# A nanobody against a mite lysozyme

The target, lysozyme from Oppiidae (possibly a single domain): MGAKIITLIALALMNMSICTGRSINGAGLELLKVSEGFVADFYHDQIGLKTIGYGHACKWQGCDGIHPPISKAEGTKILMKDLVQFEKCVERLVPAGLNDNQFSACVDFAFNMGCGAFGGSDILKQLRANNRVGAADAFLKYDEAGGRRIEGLTVRRRKDRELFLA

The starting nanobody: QVQLQESGGGSVQAGGSLKLSCAASGRISSLFAMGWFRQAPGQDREFVATIFDDGDTDYADSVKGRFTISRDNAKNTGYLQMNSLKPEDTAVYYCAAAESGYRVSNGGLPYWGQGTQVTVSS

This is the structural model for those sequences.
């Protein structure tokens, strides 16, 4: 009785989550956390963007109600909220045919490079052409900022590709 | 691909004013942000002010109320009006800019200018 009831409740909650949106998986979240790093206090990045936690940008996502120093647990809660718009972006642009690893790699890309960059990418073009290998390889093209190759982006795109193919 | 050139630096007595300019040239896409940083001798480079493409601004606490950042998008130029200058404002001032779509990343870099000297005498 208890186990069957718990299973039905869990399935109902899982169905509600599916209806409300898809989430990055654990492998994707870990990739993103490692790539962004964690900072417990406010700081201004190299362009003056006020930032805290796992790449939480106050300009785009607001910092009202954030009181440093924050814990990693607090930073993770903030990050999960920040990810929702990028999860919805990937879901909207690729509504079907992604496994959890593929979805999560695309979410990491959209978080890092922007939903607009994902929407105009060769990654998306290859996904829509049902060319999964071509989509995976296309991640590698996006390792530049300001017209320069950036080693941290090269590493991150390789990890995105590895996750996508896993 | 984008080059930044600062101008307007110089020497001024305490209480004086200066206006810095940062002109962006080259193959210019839409600029998301233009910011000012400064570095005094023997110190780390520090944030001064930034202005975003929607006109939103942010300032270091040490300059709030004295400095005003602005931009002219038609000219791809940013400005830093510096009033009530103090000797501790003496530094090389650097402009930085990032294109639209740029985010904080574990390796991303904005464009930087070469710097302009500001010297404030007591």
């Amino acid at each position: 009785m208890g186990a069957k009831i718990i299973t039905l409740i869990a399935l109902a909650l899982m169905n509600m989550s599916i209806c409300t949106g898809r989430s990055i998986n654990g492998a994707g979240l870990e990739l993103l956390k490692v790539s962004e790093g964690f900072v417990a206090d406010f700081y201004h990045d190299q362009i003056g963007l006020k930032t805290i936690g796992y790449g939480h940008a106050c300009k785009w996502q607001g910092c009202d109600g954030i009181h440093p120093p924050i814990s990693k647990a607090e930073g993770t809660k903030i990050l999960m909220k920040d990810l929702v718009q990028f999860e919805k972006c990937v879901e909207r642009l690729v509504p079907a045919g992604l496994n959890d690893n593929q979805f999560s790699a695309c979410v990491d890309f959209a978080f890092n490079m922007g939903c607009g960059a994902f929407g105009g990418s060769d990654i998306l073009k290859q996904l829509r052409a049902n060319n999964r290998v071509g989509a995976a390889d296309a991640f590698l093209k996006y390792d530049e900022a300001g017209g320069r190759r950036i080693e941290g982006l090269t590493v991150r795109r390789r990890k995105d590709r590895e996750l996508f193919l896993a | 691909q984008v080059q930044l050139q600062e101008s307007g630096g110089g020497s001024v007595q305490a209480g004086g004013s200066l206006k810095l300019s940062c002109a962006a040239s080259g193959r210019i896409s839409s600029l998301f942000a233009m910011g000012w940083f400064r570095q005094a001798p023997g110190q780390d480079r520090e944030f001064v002010a930034t202005i975003f493409d929607d006109g939103d601004t942010d300032y270091a606490d040490s300059v709030k109320g004295r400095f005003t950042i602005s931009r002219d998008n038609a000219k791809n130029t940013g400005y830093l009006q510096m009033n009530s200058l103090k000797p501790e404002d003496t530094a090389v001032y650097y402009c930085a800019a990032a294109e639209s779509g740029y985010r904080v990343s574990n390796g991303g870099l904005p464009y930087w200018g070469q710097g302009t000297q500001v010297t404030v005498s007591s």

The site included the target's H44–L49 stretch of strand and loop, helical K59 and W60, the region around F111–G114, and E144–L153. Numbering runs sequentially along each chain rather than by an antibody scheme, and mutations always refer to the binder. All structures and binding effects here were computed, not measured, and could be mistaken.

## The CDR3 and CDR2 contacts

With N106M + L109F in place, predicted binding fell sharply. In CDR3, N106 had rested against target G152 and L109 against target I150. Both replacements were larger and hydrophobic, so crowding was possible, but the variant could not be placed reliably on the target.

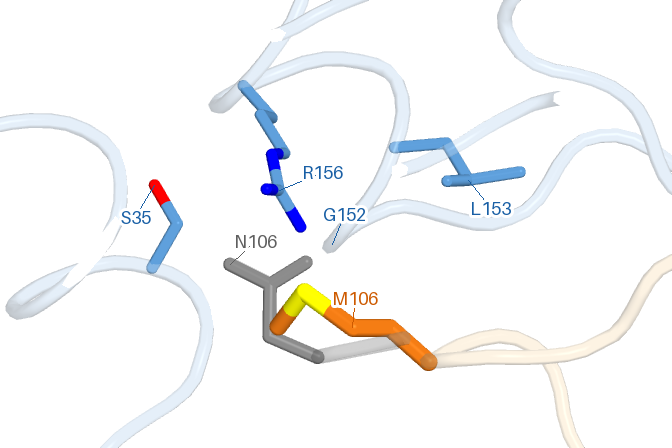
N106M near target G152 and L153, with the old side chain gray, the new one orange and target residues blue. Each close-up shows one of several predicted models, with close polar atoms joined by dashes; only those that persist from model to model count as bonds in the text.

For predicted binding, T50L + R103S was very harmful. T50 in CDR2 had hydrogen-bonded to the backbone of target I47, while R103 in CDR3 lay against target W60 and N112 and bonded to the F111 backbone. Leucine lacks threonine's hydroxyl and serine lacks arginine's reach, which may explain why no credible complex emerged.

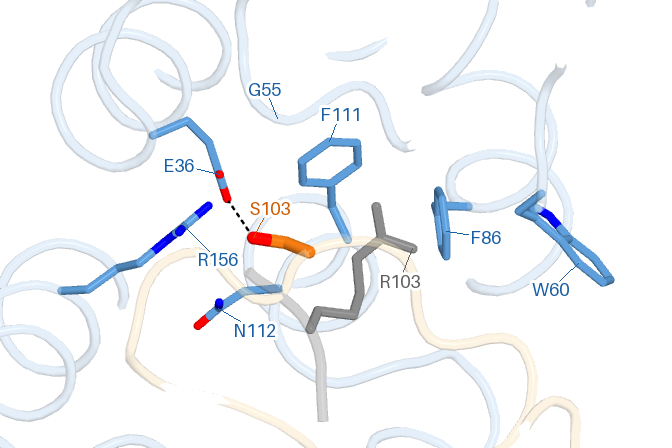
R103S near target W60, F111 and N112.

Predicted affinity after D54T + R103K was reduced. Threonine removed the charge behind CDR2's salt bridge from D54 to target K59. Lysine kept R103's charge but not its flat, hydrogen-bonding guanidinium group. The binding geometry was uncertain, and either loss could have mattered.

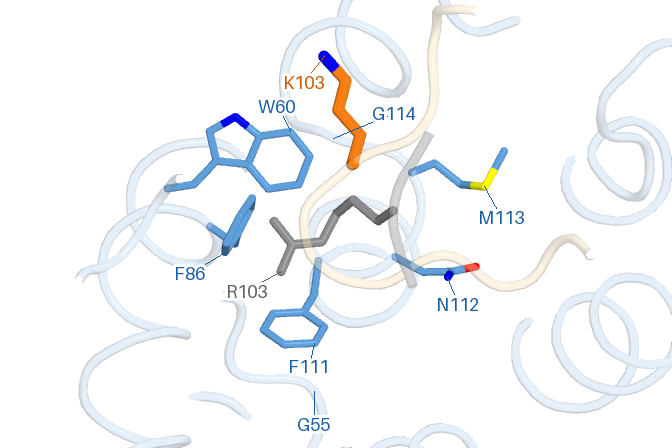
R103K near target W60, F111 and N112.

Between the working design and the F52L + V104L variant, the better predicted binder was the working design. F52 in CDR2 had covered target L49 and K59, and V104 in CDR3 had touched target D45. Both positions stayed hydrophobic, suggesting that shape mattered, though there was no dependable structure to inspect.

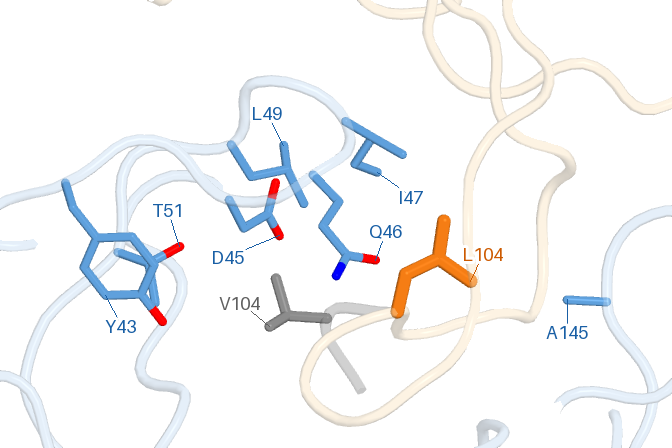
V104L near target D45, Q46 and I47.

Following A98E + P110W, the complex showed impaired predicted binding. Both original CDR3 residues had sat against target I47, with P110 also touching Q46. A charge beside that hydrophobic side chain, or a bulky ring replacing proline, could have spoiled the fit; the modelled arrangement was too uncertain to say.

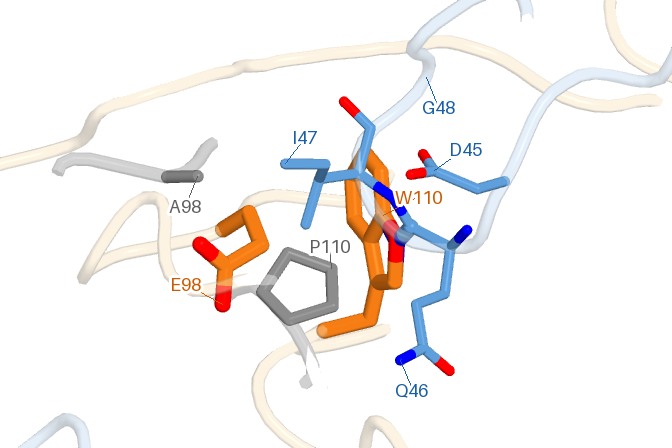
A98E and P110W near target Q46 and I47.

With F52E + L109S in place, predicted binding dropped steeply, and no convincing pose was found. Polar residues replaced the hydrophobic ones covering target L49, K59 and I150. Glutamate might have paired with target K59, but any such benefit was evidently insufficient. The starting sequence remained the working design.

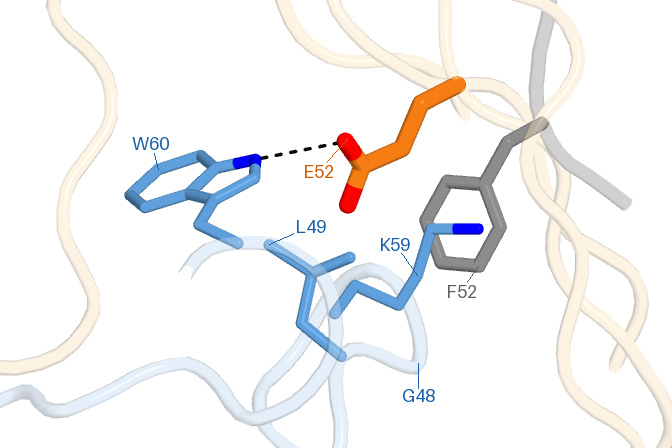
F52E near target L49 and K59.

## The target's Q46 loop and its neighbours

S105G + L109E was beneficial for predicted binding and became the working design. In CDR3, S105 had grazed target N112 and L153, whereas G105 grazed E36. E109 lay against target I150 as leucine had, while binder V104 and N106 lost their contacts with target D45 and G152. These contacts did not explain the gain.

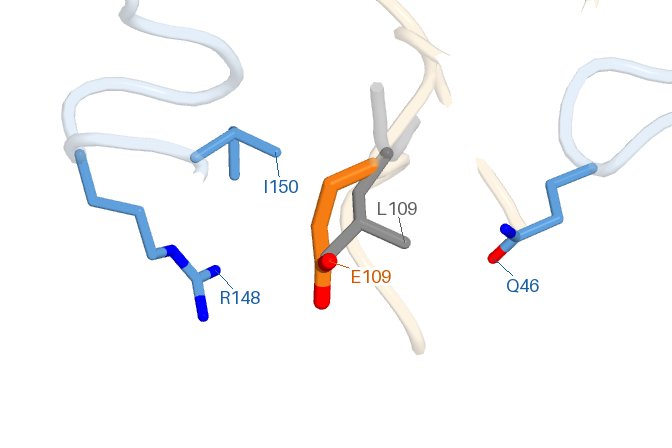
L109E near target Q46, R148 and I150.

Predicted affinity after V104E + G108A was essentially unchanged, so neither was kept. Position 104 moved from target G55 to D45, bringing like charges together, and CDR3 position 108 traded a faint contact with target Q46 for one with A145. The pose shifted: binder G105 gained a backbone hydrogen bond to target N112, while E109 and Y111 lost packing. Gains and losses may have cancelled.

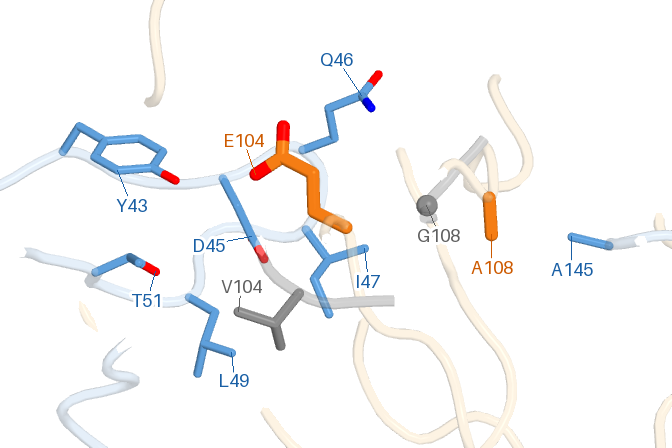
V104E and G108A near target D45, Q46 and A145.

Of the working design and the D58Y + G101L variant, the former was by far the better predicted binder. D58 in CDR2 had hydrogen-bonded to target H44; tyrosine lost that bond and only brushed target G48 and K59. CDR3 position 101 scarcely reached target W60 before or after. The lost bond was the likeliest cause, although removing glycine could also have strained the loop.

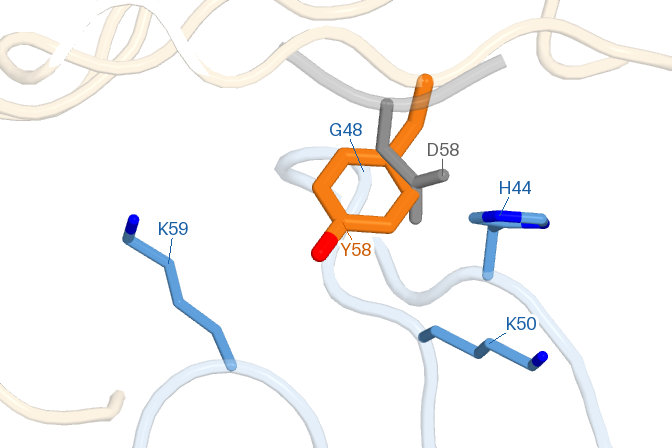
D58Y near target H44, G48 and K59.

Following A96I + G108A, the complex showed improved predicted binding, and both mutations were carried forward. At the base of CDR3, A96 had hardly reached target Q46, but the larger isoleucine packed against I47, a natural hydrophobic partner. The backbone of A108 now bonded to target Q46. Binder Y102 and G105 also gained contacts, while E109 and Y111 lost some. G108A had already appeared in a neutral pair, which hinted at a role for I96 without isolating it.

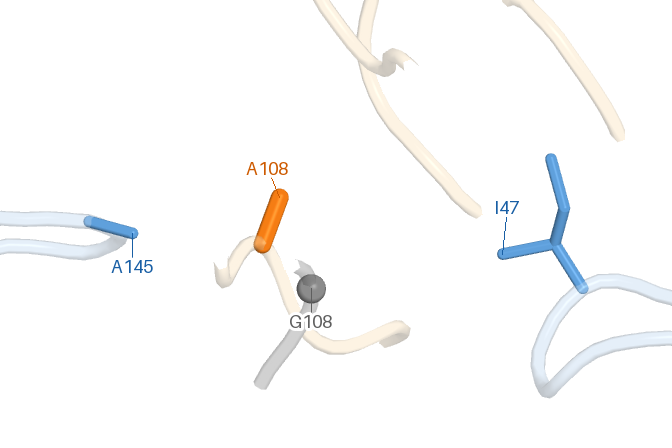
G108A near target I47 and A145.

With A98S + N106S in place, predicted binding stayed about level, and the working design was retained. S98 touched target I47 as alanine had. N106 had been only loosely engaged, whereas S106 made hydrogen bonds with target S35 and E36. In the shifted pose, binder E109 gained a salt bridge to target R148, but F37 and Y102 lost contacts along the target's D45–I47 stretch, apparently an even trade.

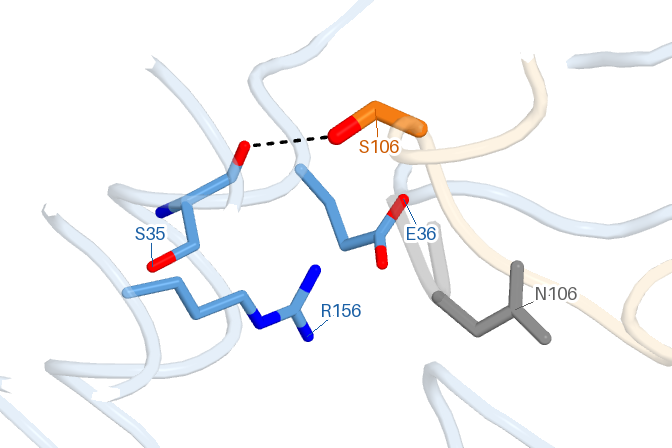
N106S near target S35 and E36, with the old binder laid onto the new pose.

## The K59 patch and the middle of CDR3

For predicted binding, D56E + I96A was harmful. In CDR2, the longer glutamate preserved the salt bridge to target K59. Returning to alanine at 96 gave up the packing on target I47, and binder Y102 stopped packing on target Q46. This again suggested that I96 helped, though D56E may have contributed to the decline.

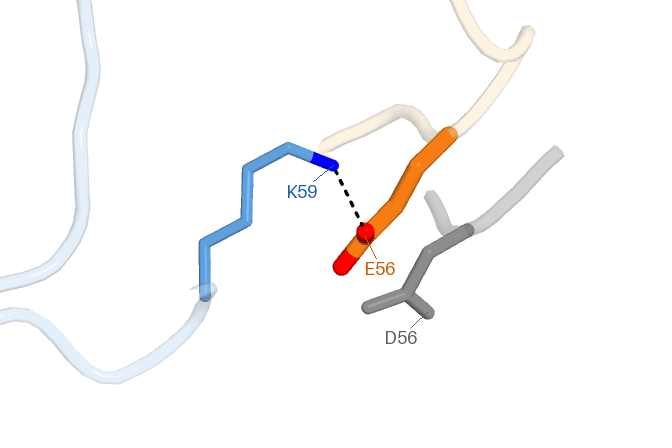
D56E beside target K59.

Predicted affinity after F52M + N106D was lower. Methionine still covered target L49 and K59, and D106 settled against target L153, a poor partner for a charge. Elsewhere, binder F37, Y102 and R103 lost contacts with target I47, D45 and F86, respectively. A flexible chain may have supported the interface less well than phenylalanine's ring.

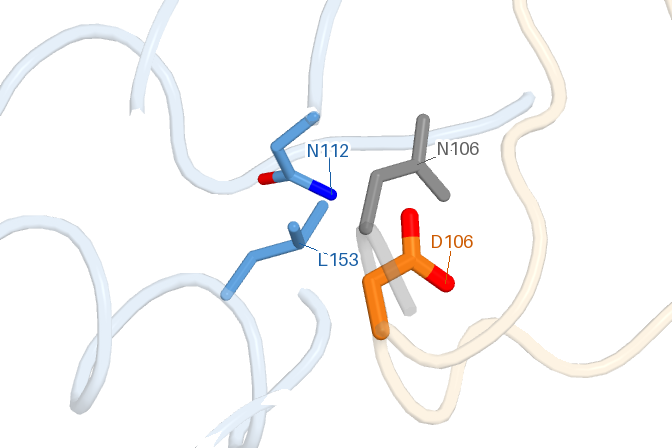
N106D near target N112 and L153, with the old binder laid onto the new pose.

Between the working design and the F52S + N106L variant, predictions strongly favored the working design. Serine was probably too small to cover target L49 and K59, and leucine removed the polar group near target N112 and L153. No reliable pose resulted. Every replacement of F52 had now belonged to a losing pair.

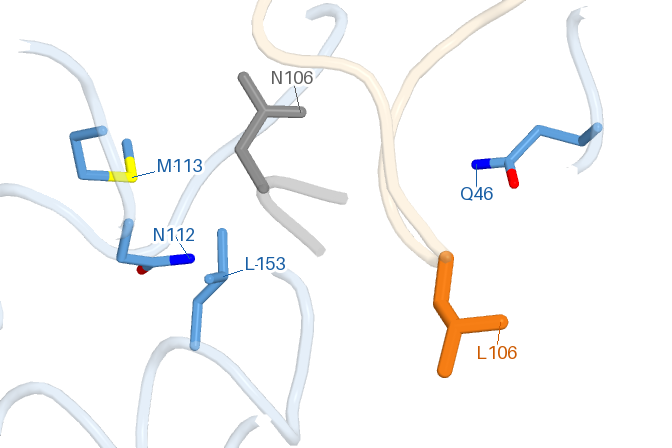
N106L near target N112, M113 and L153, with the variant laid onto the earlier design's pose.

Following R103F + P110V, the complex showed weaker predicted binding. R103 had packed on target F86 and M113 and bonded to the F111 backbone. Phenylalanine lay against target W60, M113 and G114 but could not supply that bond. V110 kept proline's contacts, while binder F37 lost target I47. The added aromatic surface seemingly did not repay these losses.

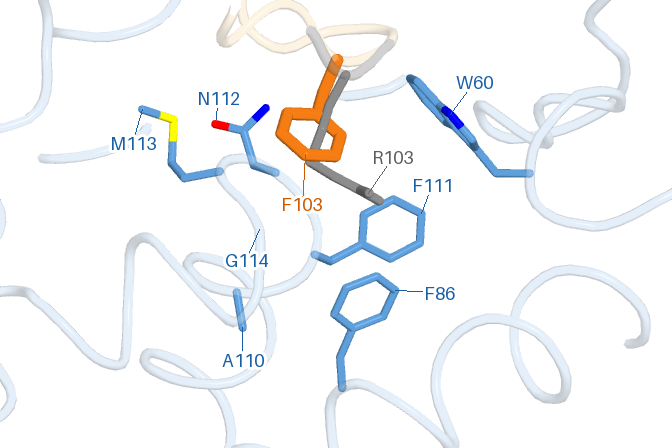
R103F near target W60, F111, M113 and G114.

With D54S + G105A in place, predicted binding fell sharply. Serine lost the salt bridge to target K59. A105 lost glycine's backbone bond to target N112 and merely skimmed its surroundings. The pose shifted, and despite new CDR3 contacts, binder T50 and F37 let go of target I47. Both the missing charge and an extra methyl group in the loop were plausible causes.

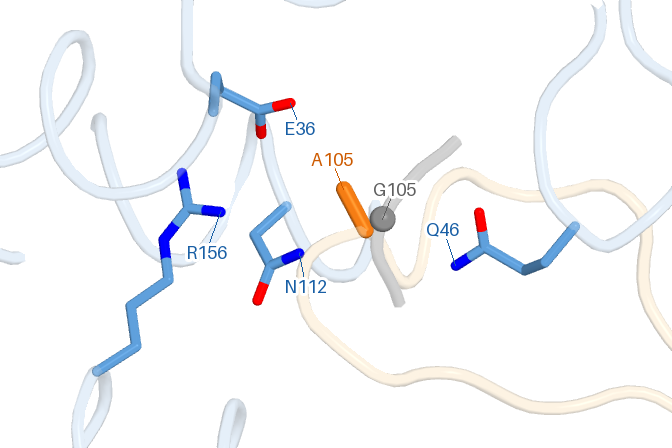
G105A near target E36, Q46, N112 and R156.

## Around the target's W60, F86 and R148

D58E + Y102R was beneficial for predicted binding and became the working design. E58 kept the hydrogen bond to target H44 and, being longer, also packed against it. In CDR3, Y102 had contacted target D45, Q46, I47 and L49. R102 instead lay against target W60 and F86, aromatic surfaces that suit arginine, and made a backbone bond with G114. Binder V104, N106 and E109 gained hydrogen bonds to target N112, G152 and G146, respectively. This reseating of CDR3 may have outweighed the packing lost by binder F37, T50 and R103.

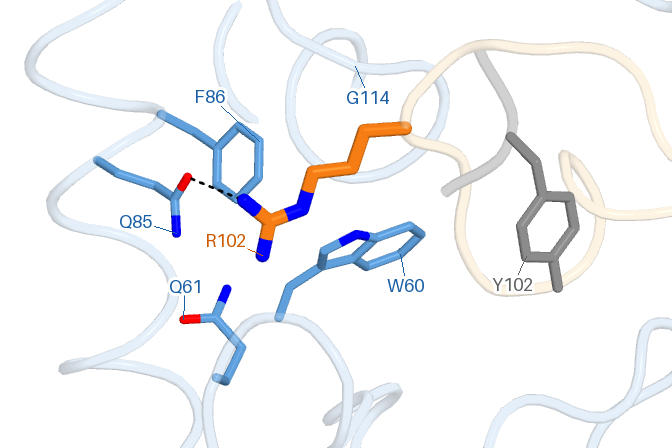
Y102R near target W60, F86 and G114, with the old binder laid onto the new pose.

Predicted affinity after R102Y + E109L was greatly reduced, and the reversions were dropped. Tyrosine touched target M113, neither keeping arginine's contacts nor recovering its own earlier ones. Leucine still packed on target A145 and I150 but lost the salt bridge to R148. Binder V104 and N106 also lost hydrogen bonds, suggesting that one or both charged residues had helped hold CDR3 in place.

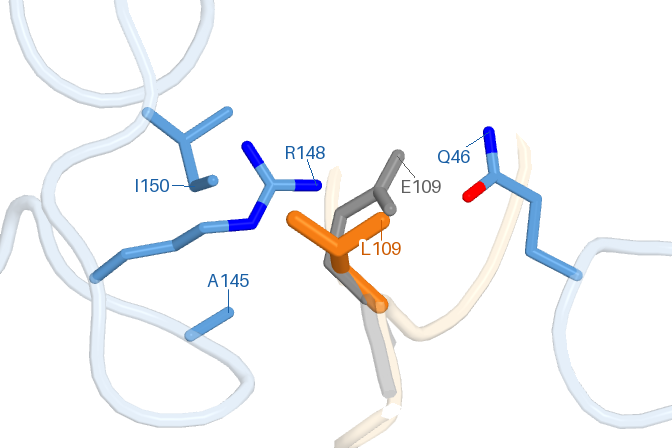
E109L near target A145, R148 and I150.

## What this lysozyme wants from a binder

The best design combined D58E + A96I + Y102R + S105G + G108A + L109E. It was predicted to bind far better than the start, with a confidently modelled interface.

Its sequence: QVQLQESGGGSVQAGGSLKLSCAASGRISSLFAMGWFRQAPGQDREFVATIFDDGDTEYADSVKGRFTISRDNAKNTGYLQMNSLKPEDTAVYYCIAAESGRRVGNGAEPYWGQGTQVTVSS

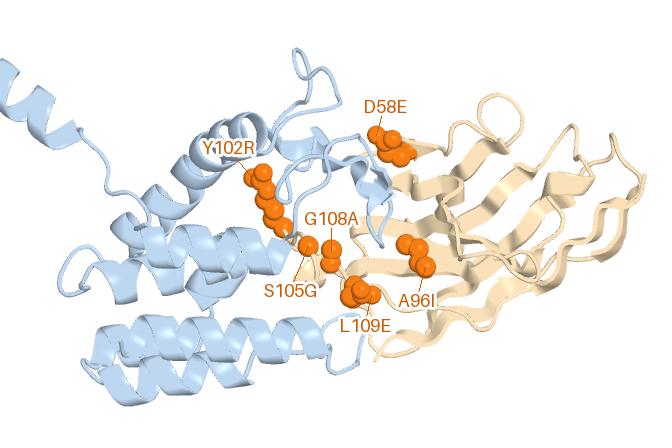
The whole final complex, with the target pale blue, the binder pale orange and side chains that differ from the start as orange spheres.

Because mutations came in pairs, individual preferences remain inferences. The predictions favor surrounding target I47 with hydrophobic binder residues, including F32, I96, A98, A108 and P110, while T50 bonds to its backbone. In CDR2, they favor an aromatic F52 over target L49 and K59, acids at 54 and 56 to pair with K59, and an acid at 58 for target H44.

In CDR3, they favor arginine at 102 against target W60 and F86, arginine at 103 beside target M113, and glutamate at 109 reaching target R148. Compact V104, flexible G105 and polar N106 accompany hydrogen bonds to target N112, Q46 and G152. The predictions argue against neutralizing binder D54, replacing F52 or R103, putting large hydrophobic residues at 106, or trading the acid at 58 for a ring.